# Designing an antibody Fv against a Nitrospiraceae ABM domain-containing protein

Target sequence: MIYAVARMTIPFKKLDEAVEILSSVTQRTRVESGCVGCNVYRDVDSKNAVMIEEIWKNEKDLERHLRSDDYQKVLLVAEMASAPPEIRFYTVLRTTGVETVEKARTAGEEEKNT

Starting Fv, numbered sequentially along each chain: VH: EVQLQESGPSLVKPSQTLSLTCSVTGDSITRAFSSWIRKFPGNKLEYMGYIFPFGITWYHPSLKSRISITRDTSKNQYYLQLNSVTTEDTATYYCARGFNAYWGQGTSVTVSS VL: DIVLTQSPATLSVTPGDSVSLSCRASQSVEFFLHWYQQKSHESPRLLIKYASTLDSGIPSRFSGSGSGTDFTLSINSVETEDFGMYFCQQLFKQPRTFGGGTKLEIK

Predicted structure:
């Protein structure tokens, strides 16, 4: 499973345009074969920073997406940015859920018992 | 201010290779798409292809077998090479930048014997 | 390929008239449509981006509307400097295609 992130800082005067384009892209990306999830986020503390988060089943499906007309639109938004985008791909070997939080909190209570 | 200027021959013989240069000032060619567009007699425009900021190219399917777009980032220039030209390649050739389509002045190229 | 059909091919007007130019796409391009102006012996100039957003430095008498397949460029009170060719371009799907143009000329 591949976790893909693109972060970019968009000048405020172009931000609404950028978000509209990215929203359009994510809607189509979610229905592509092999897409597990696709979302756009804005940074609460850096109001002009946007991030696209994509989750893909495998590298083949991700590669097809990267060549697509929709990813070209992601690059269009990156062109609006004040600096080159930060683009990263992570190969996910293992996923855990809320039980990881529960284990950590239980371990902390056990260590309090002397 | 970003500016683009095309240069190259105005006359090319059939079967030869057309080679054009786009010189860019005001910003790096690595920050936006670098494109070639041509305008045929009769005002028909064709988006020929482009090179991504990261160096990957896209070419119009009808030209894919004979087009090449390359760049030299140290000179802030990019290039069109169109092989095996015919009279149907007679056009005004523009270099352009990004999806906002900053355009050069255009260079007229005639393909004839 | 997505075909853009512009109409009319030629539009003859008197300065001061208000006009509308049409661009119709063979399939939806959402809002990914640009409008350009090209005067004789000049390069194309971007007027409207993404269907309705006026480019920087373009006079407010220009406006764009539409989405999907039907788009309109409007010029409120045409000025003598506005005569020339107008093209639409879609950026939704490769290849990025242009319309055949509308010539705006003095009556």

Every structure, and every gain, loss or lack of change in binding described here, was computed rather than measured.

## CDR-L1 and the surrounding contacts

The starting Fv was the first template. Design 1 combined heavy G98D, at a glycine grazing target Glu79, with light F32H, at a ring packed against target Ile21 and Lys73. Once both were introduced, the predicted interaction weakened sharply, and no reliable pose emerged. Charge repulsion from Glu79 or poorer hydrophobic packing could have been responsible.

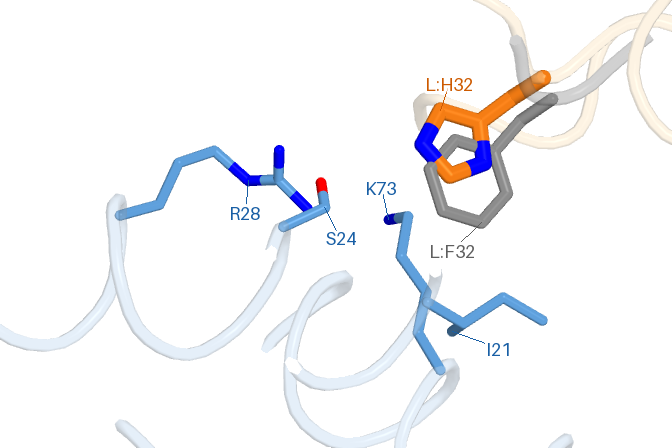
Light F32H, overlaid on the template's pose near target Ile21, Ser24, Arg28 and Lys73, with the old side chain gray, the new one orange and target residues blue. These views use one predicted model apiece and draw its polar contacts as dashes; some don't hold up in repeat predictions, and the text doesn't count them.

Design 2, light F32Y, added a hydroxyl to the same ring between target Ile21 and Lys73. Predicted engagement of the target waned steeply, leaving no dependable pose. The site may have had little room or no partner for a polar group.

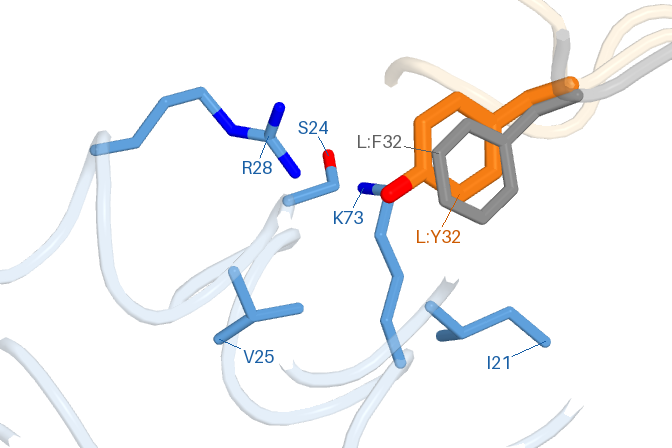
Light F32Y, overlaid on the template's pose near target Ile21, Ser24, Val25, Arg28 and Lys73.

Design 3, heavy R31H, replaced an arginine that brushed target Glu79 and Ala81 through Pro84. The target was predicted to find this a far looser partner, and its placement became uncertain. Such faint contacts did not explain the loss, although arginine's reach and charge may have mattered.

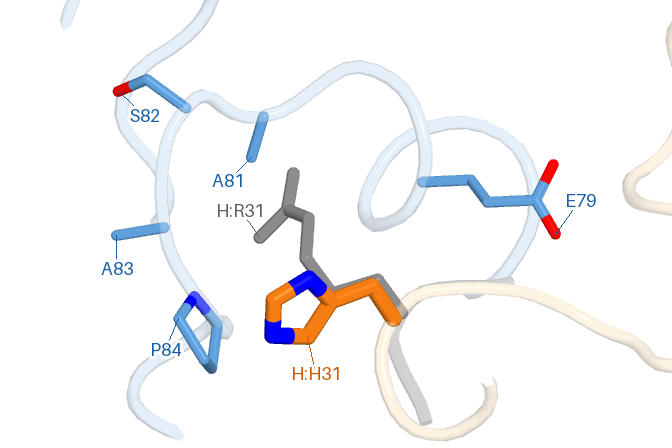
Heavy R31H, overlaid on the template's pose near target Glu79 and Ala81 through Pro84.

Design 4 carried light K49L/F92Q. The framework lysine formed a salt bridge with target Glu17, while the phenylalanine lay against target Arg28 and hydrogen-bonded through its backbone to Lys73. The computed effect, judged against the template, was reduced binding, without a trustworthy pose. Losing either the charge pair or the ring could have accounted for it.

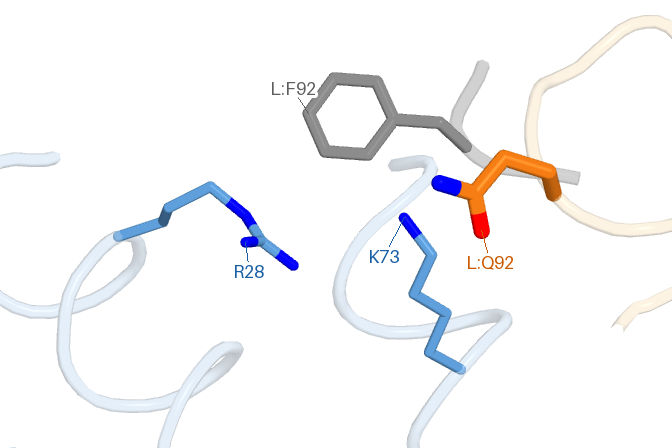
Light F92Q beside target Arg28 and Lys73.

Design 5, light F31Q, altered a ring resting on target Glu20, Ile21 and Ser24. With glutamine in place, the modelled interaction became much weaker, and no convincing pose was found. A flexible amide was probably a poor replacement for a broad nonpolar face against this helix.

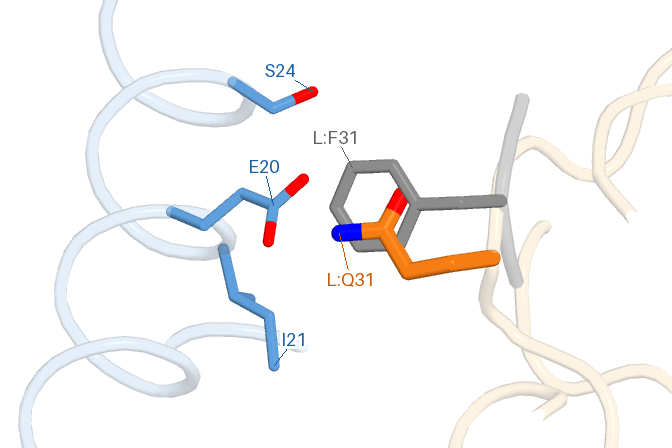
Light F31Q beside target Glu20, Ile21 and Ser24.

## CDR-H2, CDR-L3 and their neighbors

Design 6 paired heavy F54W, at a ring skimming target Leu75 and Pro85, with light F92L, at the contact with target Arg28 and Lys73. Predicted engagement fell greatly, and the pose was unresolved. Tryptophan may have crowded the edge, or leucine may have lacked the flat face that suits arginine.

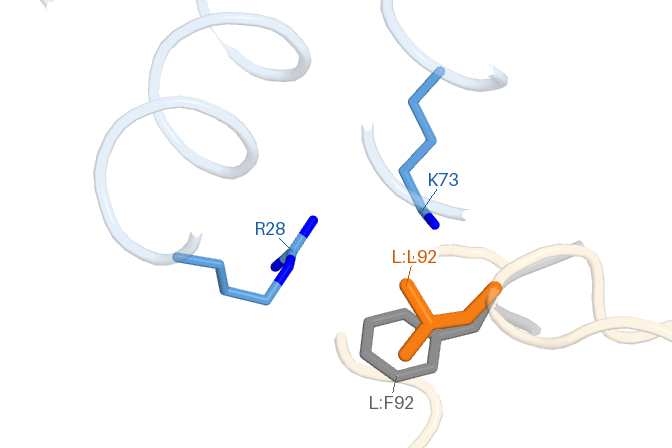
Light F92L, overlaid on the template's pose near target Arg28 and Lys73.

Design 7, light Q94R, changed a glutamine that lay against target Gln72 and made a backbone hydrogen bond to Asp69. The target was expected to find this variant a tighter partner. Arginine kept both contacts, packed against Asp69 and formed a salt bridge with it, and hydrogen-bonded to the backbone of target Arg67. Its length and charge apparently suited this acidic spot. This design became the template.

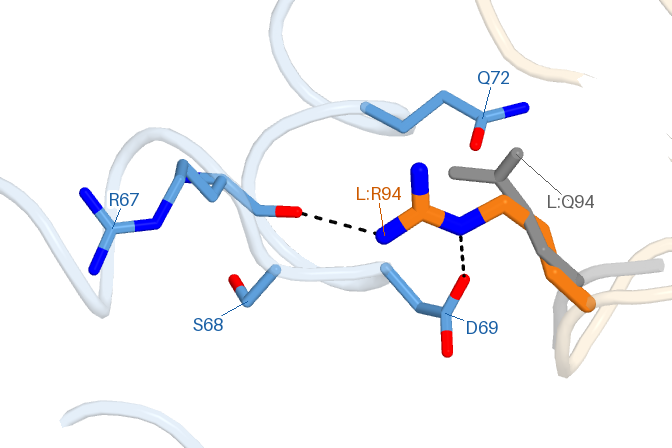
Light Q94R beside target Arg67, Ser68, Asp69 and Gln72.

Design 8 tested light F32H alone, where phenylalanine now touched target Ile21, Ser24 and Lys73. The predicted effect was a large reduction in binding, with no credible pose. Histidine was thus damaging by itself and, together with the tyrosine result, suggested that this site required a nonpolar ring.

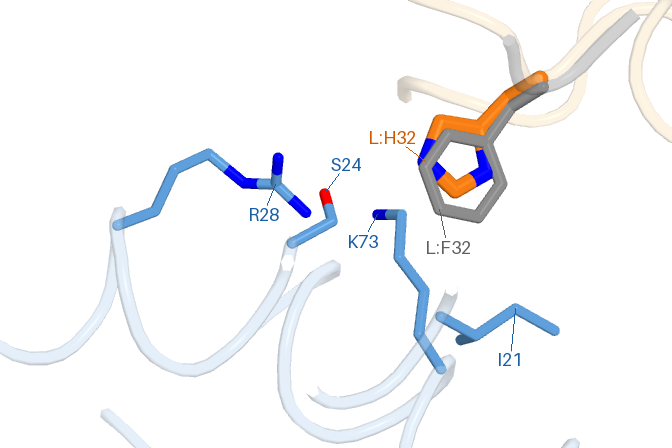
Light F32H, overlaid on the template's pose near target Ile21, Ser24, Arg28 and Lys73.

Design 9, heavy P53Q, replaced a CDR-H2 proline with no persistent target contact. Once it was introduced, the computed interaction strengthened. Glutamine only grazed target Pro85, too little to explain the gain, though removing proline may have relaxed the loop. The substitution joined light Q94R in the template.

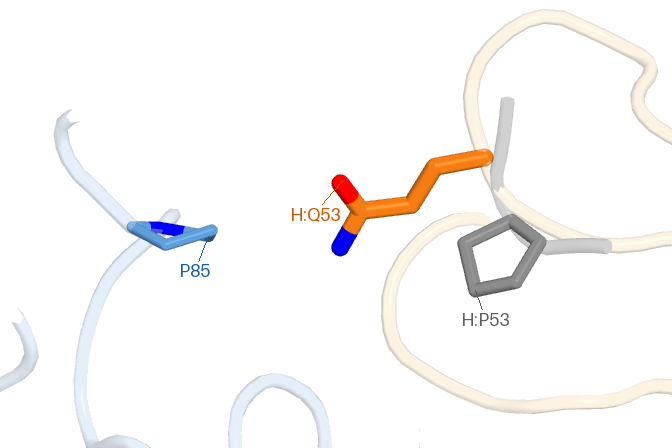
Heavy P53Q beside target Pro85.

## The loops facing target Asp69 to Glu79

Design 10 joined heavy F99L, at a ring against target Leu76, with light F31Q, at the ring covering target Glu20, Ile21 and Ser24. Modelled engagement dropped markedly. Leucine retained Leu76 and added packing and a backbone hydrogen bond with target Glu79. Glutamine, however, scarcely reached Glu20, and light Phe92 lost its packing on target Arg28. Given design 5, light F31Q was the likelier cause.

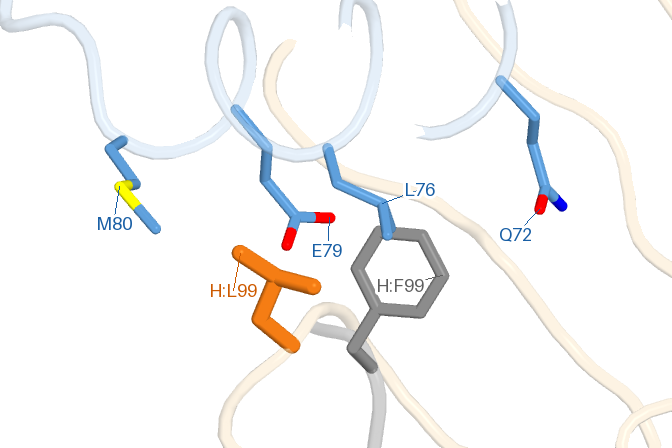
Heavy F99L beside target Gln72, Leu76, Glu79 and Met80.

Design 11 combined heavy F33M with light K93P. The phenylalanine packed against target Leu75 and Glu79, with a backbone hydrogen bond to the latter, and the lysine lay against target Asp69. The target was predicted to find this pair a looser partner. Methionine kept only the hydrogen bond, and proline hardly met Asp69. Light Glu30 switched its salt bridge from target Arg28 to Lys73, while light Phe31 and Phe92 lost packing on target Ser24 and Arg28, respectively. New contacts elsewhere apparently did not compensate, and neither substitution could be blamed alone.

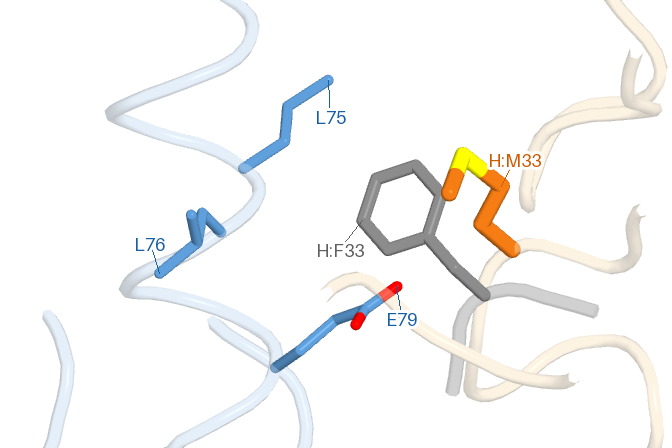
Heavy F33M beside target Leu75, Leu76 and Glu79.

Design 12, light R94L, exchanged the arginine contacting target Arg67, Asp69 and Gln72. Relative to the template, computed binding was reduced. Leucine preserved the backbone bond to Asp69 and the packing on Gln72, but lost the salt bridge and the bond to Arg67. Heavy Arg31 also lost a hydrogen bond to target Ala81. As with the original glutamine, a neutral side chain seemed to leave Asp69 underused.

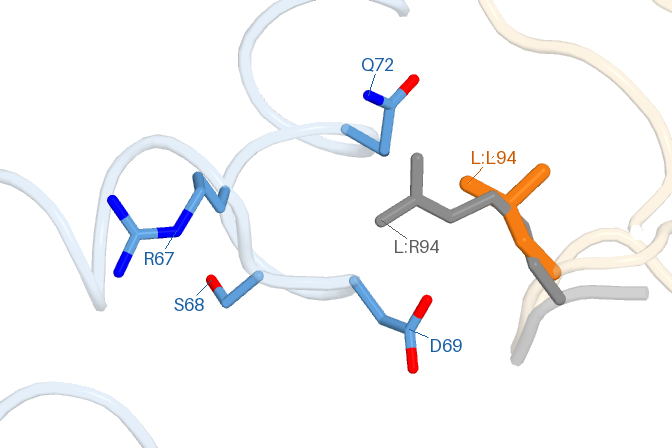
Light R94L beside target Arg67, Ser68, Asp69 and Gln72.

Design 13, heavy F33P, changed the residue that packed on target Leu75 and bonded through its backbone to Glu79. Once proline was introduced, the predicted interaction weakened severely. Only a glancing contact with Glu79 remained, and heavy Arg31, light Lys93 and light Arg94 also lost contacts. Proline has no backbone NH to donate, which plausibly made it costlier than the methionine in design 11.

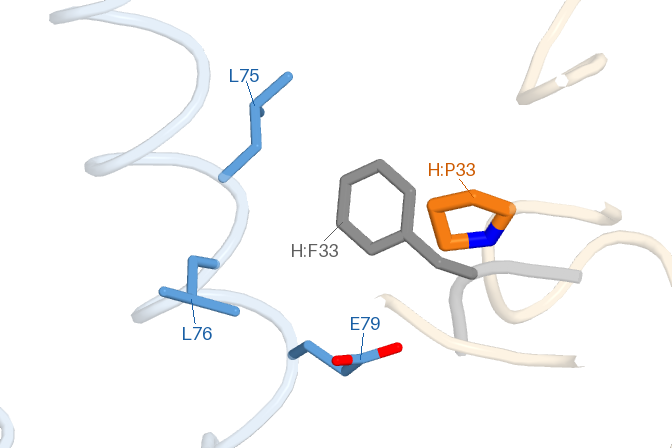
Heavy F33P beside target Leu75, Leu76 and Glu79.

## CDR-L2 and the other binding loops

Design 14, light Y50H, replaced a tyrosine spanning target Glu17, Ile21, Leu76 and Met80. Predicted engagement waned. Histidine packed against Glu17 and hydrogen-bonded to it, but no longer covered the hydrophobic residues. Nearby, heavy Phe33 gained packing on target Gln72 while light Arg96 lost its bond to that residue. The new polar contact probably could not repay the lost nonpolar surface.

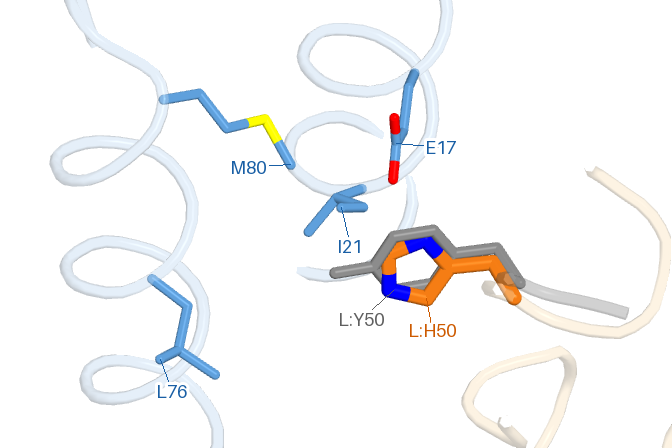
Light Y50H beside target Glu17, Ile21, Leu76 and Met80.

Design 15, heavy A32Y, enlarged an alanine that by now only skirted target Glu79. The target was expected to find it an essentially unchanged partner. Tyrosine packed on Glu79, and heavy Arg31 and Phe33 gained contacts, but light Phe92 and Lys93 lost packing on target Lys73 and Asp69. These shifts may have cancelled out, and the template kept alanine.

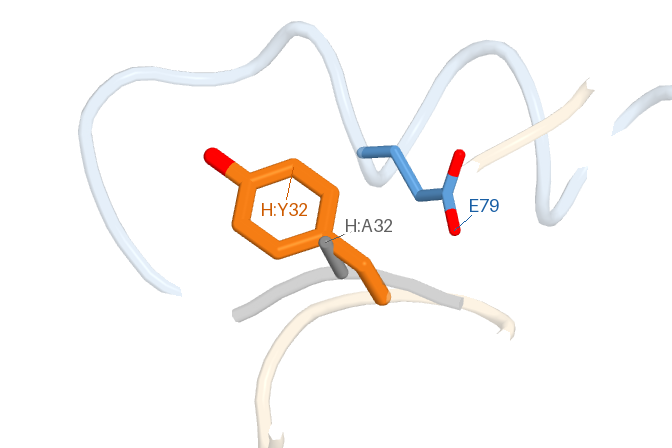
Heavy A32Y beside target Glu79.

Design 16, light L91P, altered a leucine in marginal contact with target Lys73. The modelled effect was a steep reduction in binding, with no reliable pose. So small a contact hardly explained this, but proline may have distorted CDR-L3, which presented light Phe92 and Arg94.

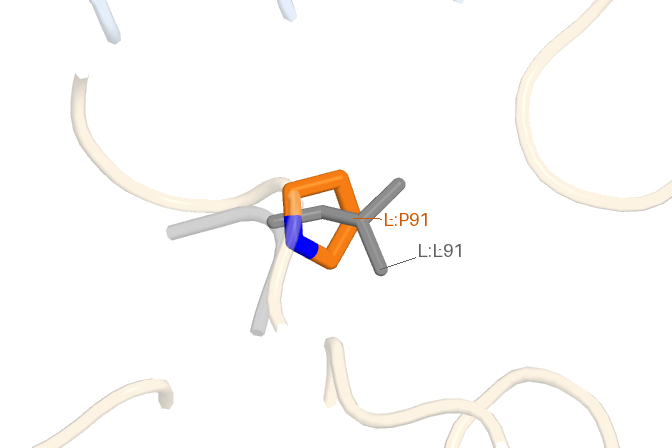
Light L91P, overlaid on the template's pose, with no target residue near enough to be drawn.

Design 17 combined heavy F99A, at the ring against target Leu76, with light T53R, at a threonine just reaching target Glu17. Once both were introduced, the predicted interaction strengthened. Alanine still touched Leu76 and gained a backbone hydrogen bond to target Glu79, while arginine packed against Glu17 and formed a salt bridge with target Glu20. Heavy Arg31 gained contacts with target Ala83 and Pro84, although light Arg96 lost its bond to target Gln72. Closer seating, better charge pairing or both may have helped. Both substitutions entered the template.

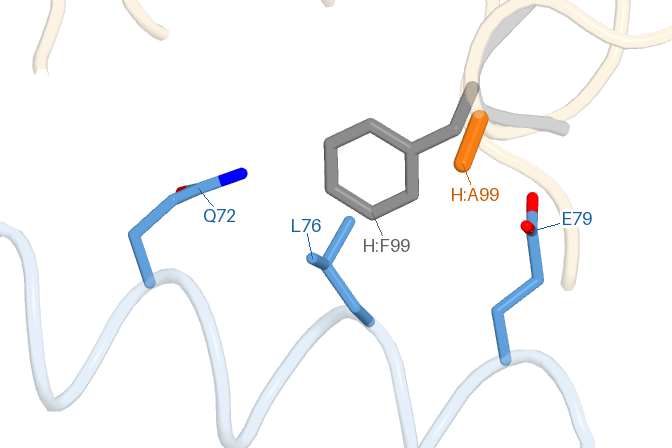
Heavy F99A beside target Gln72, Leu76 and Glu79.

Design 18, light S52K, changed a serine with no lasting target contact. Computed engagement persisted about unchanged. Lysine likewise found no steady partner, and heavy Arg31 lost its hydrogen bond to target Ala83. Positive charge apparently offered little without an acidic group in reach, and the template kept serine.

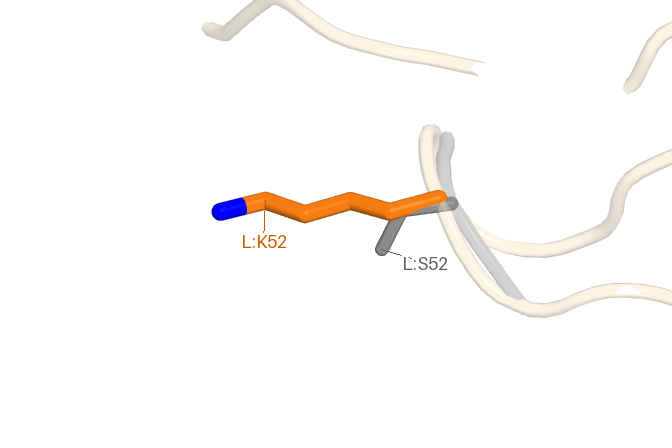
Light S52K, with no target residue near enough to be drawn.

## The interface as a whole

The best was design 17, carrying heavy P53Q/F99A and light T53R/Q94R. It had a confidently modelled interface and was predicted to bind far better than the starting Fv.

Final sequence: VH: EVQLQESGPSLVKPSQTLSLTCSVTGDSITRAFSSWIRKFPGNKLEYMGYIFQFGITWYHPSLKSRISITRDTSKNQYYLQLNSVTTEDTATYYCARGANAYWGQGTSVTVSS VL: DIVLTQSPATLSVTPGDSVSLSCRASQSVEFFLHWYQQKSHESPRLLIKYASRLDSGIPSRFSGSGSGTDFTLSINSVETEDFGMYFCQQLFKRPRTFGGGTKLEIK

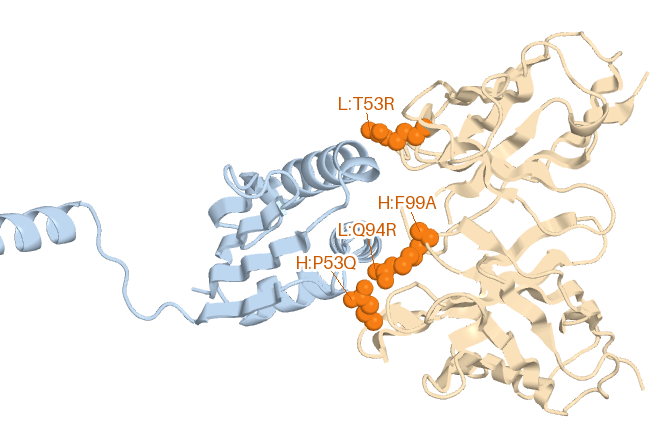
The final complex, with the target pale blue, the binder pale orange and side chains differing from the start shown as orange spheres.

The predictions favored aromatic coverage of the target's helices: light Phe31 and Phe32 around target Ile21 and Ser24, light Tyr50 against Ile21, and heavy Phe33 over target Leu75, with its backbone free to bond to Glu79. Light Phe92 against target Arg28 and Lys73 also appeared worth keeping, although it was never changed alone. Heavy position 99 needed no ring in the final design.

Around these contacts, the models favored long, positive side chains that reached a partner: light Arg94 at target Asp69, heavy Arg31 along the target's Ala81 to Pro84 loop and, on evidence from paired substitutions only, light Lys49 and Arg53 at target Glu17 and Glu20. They preferred glutamine to proline at heavy 53. They disfavored polar replacements at light 31 and 32, histidine at light 50 or heavy 31, and proline at heavy 33 or light 91, while extra bulk at heavy 32 or charge at light 52 brought no predicted benefit.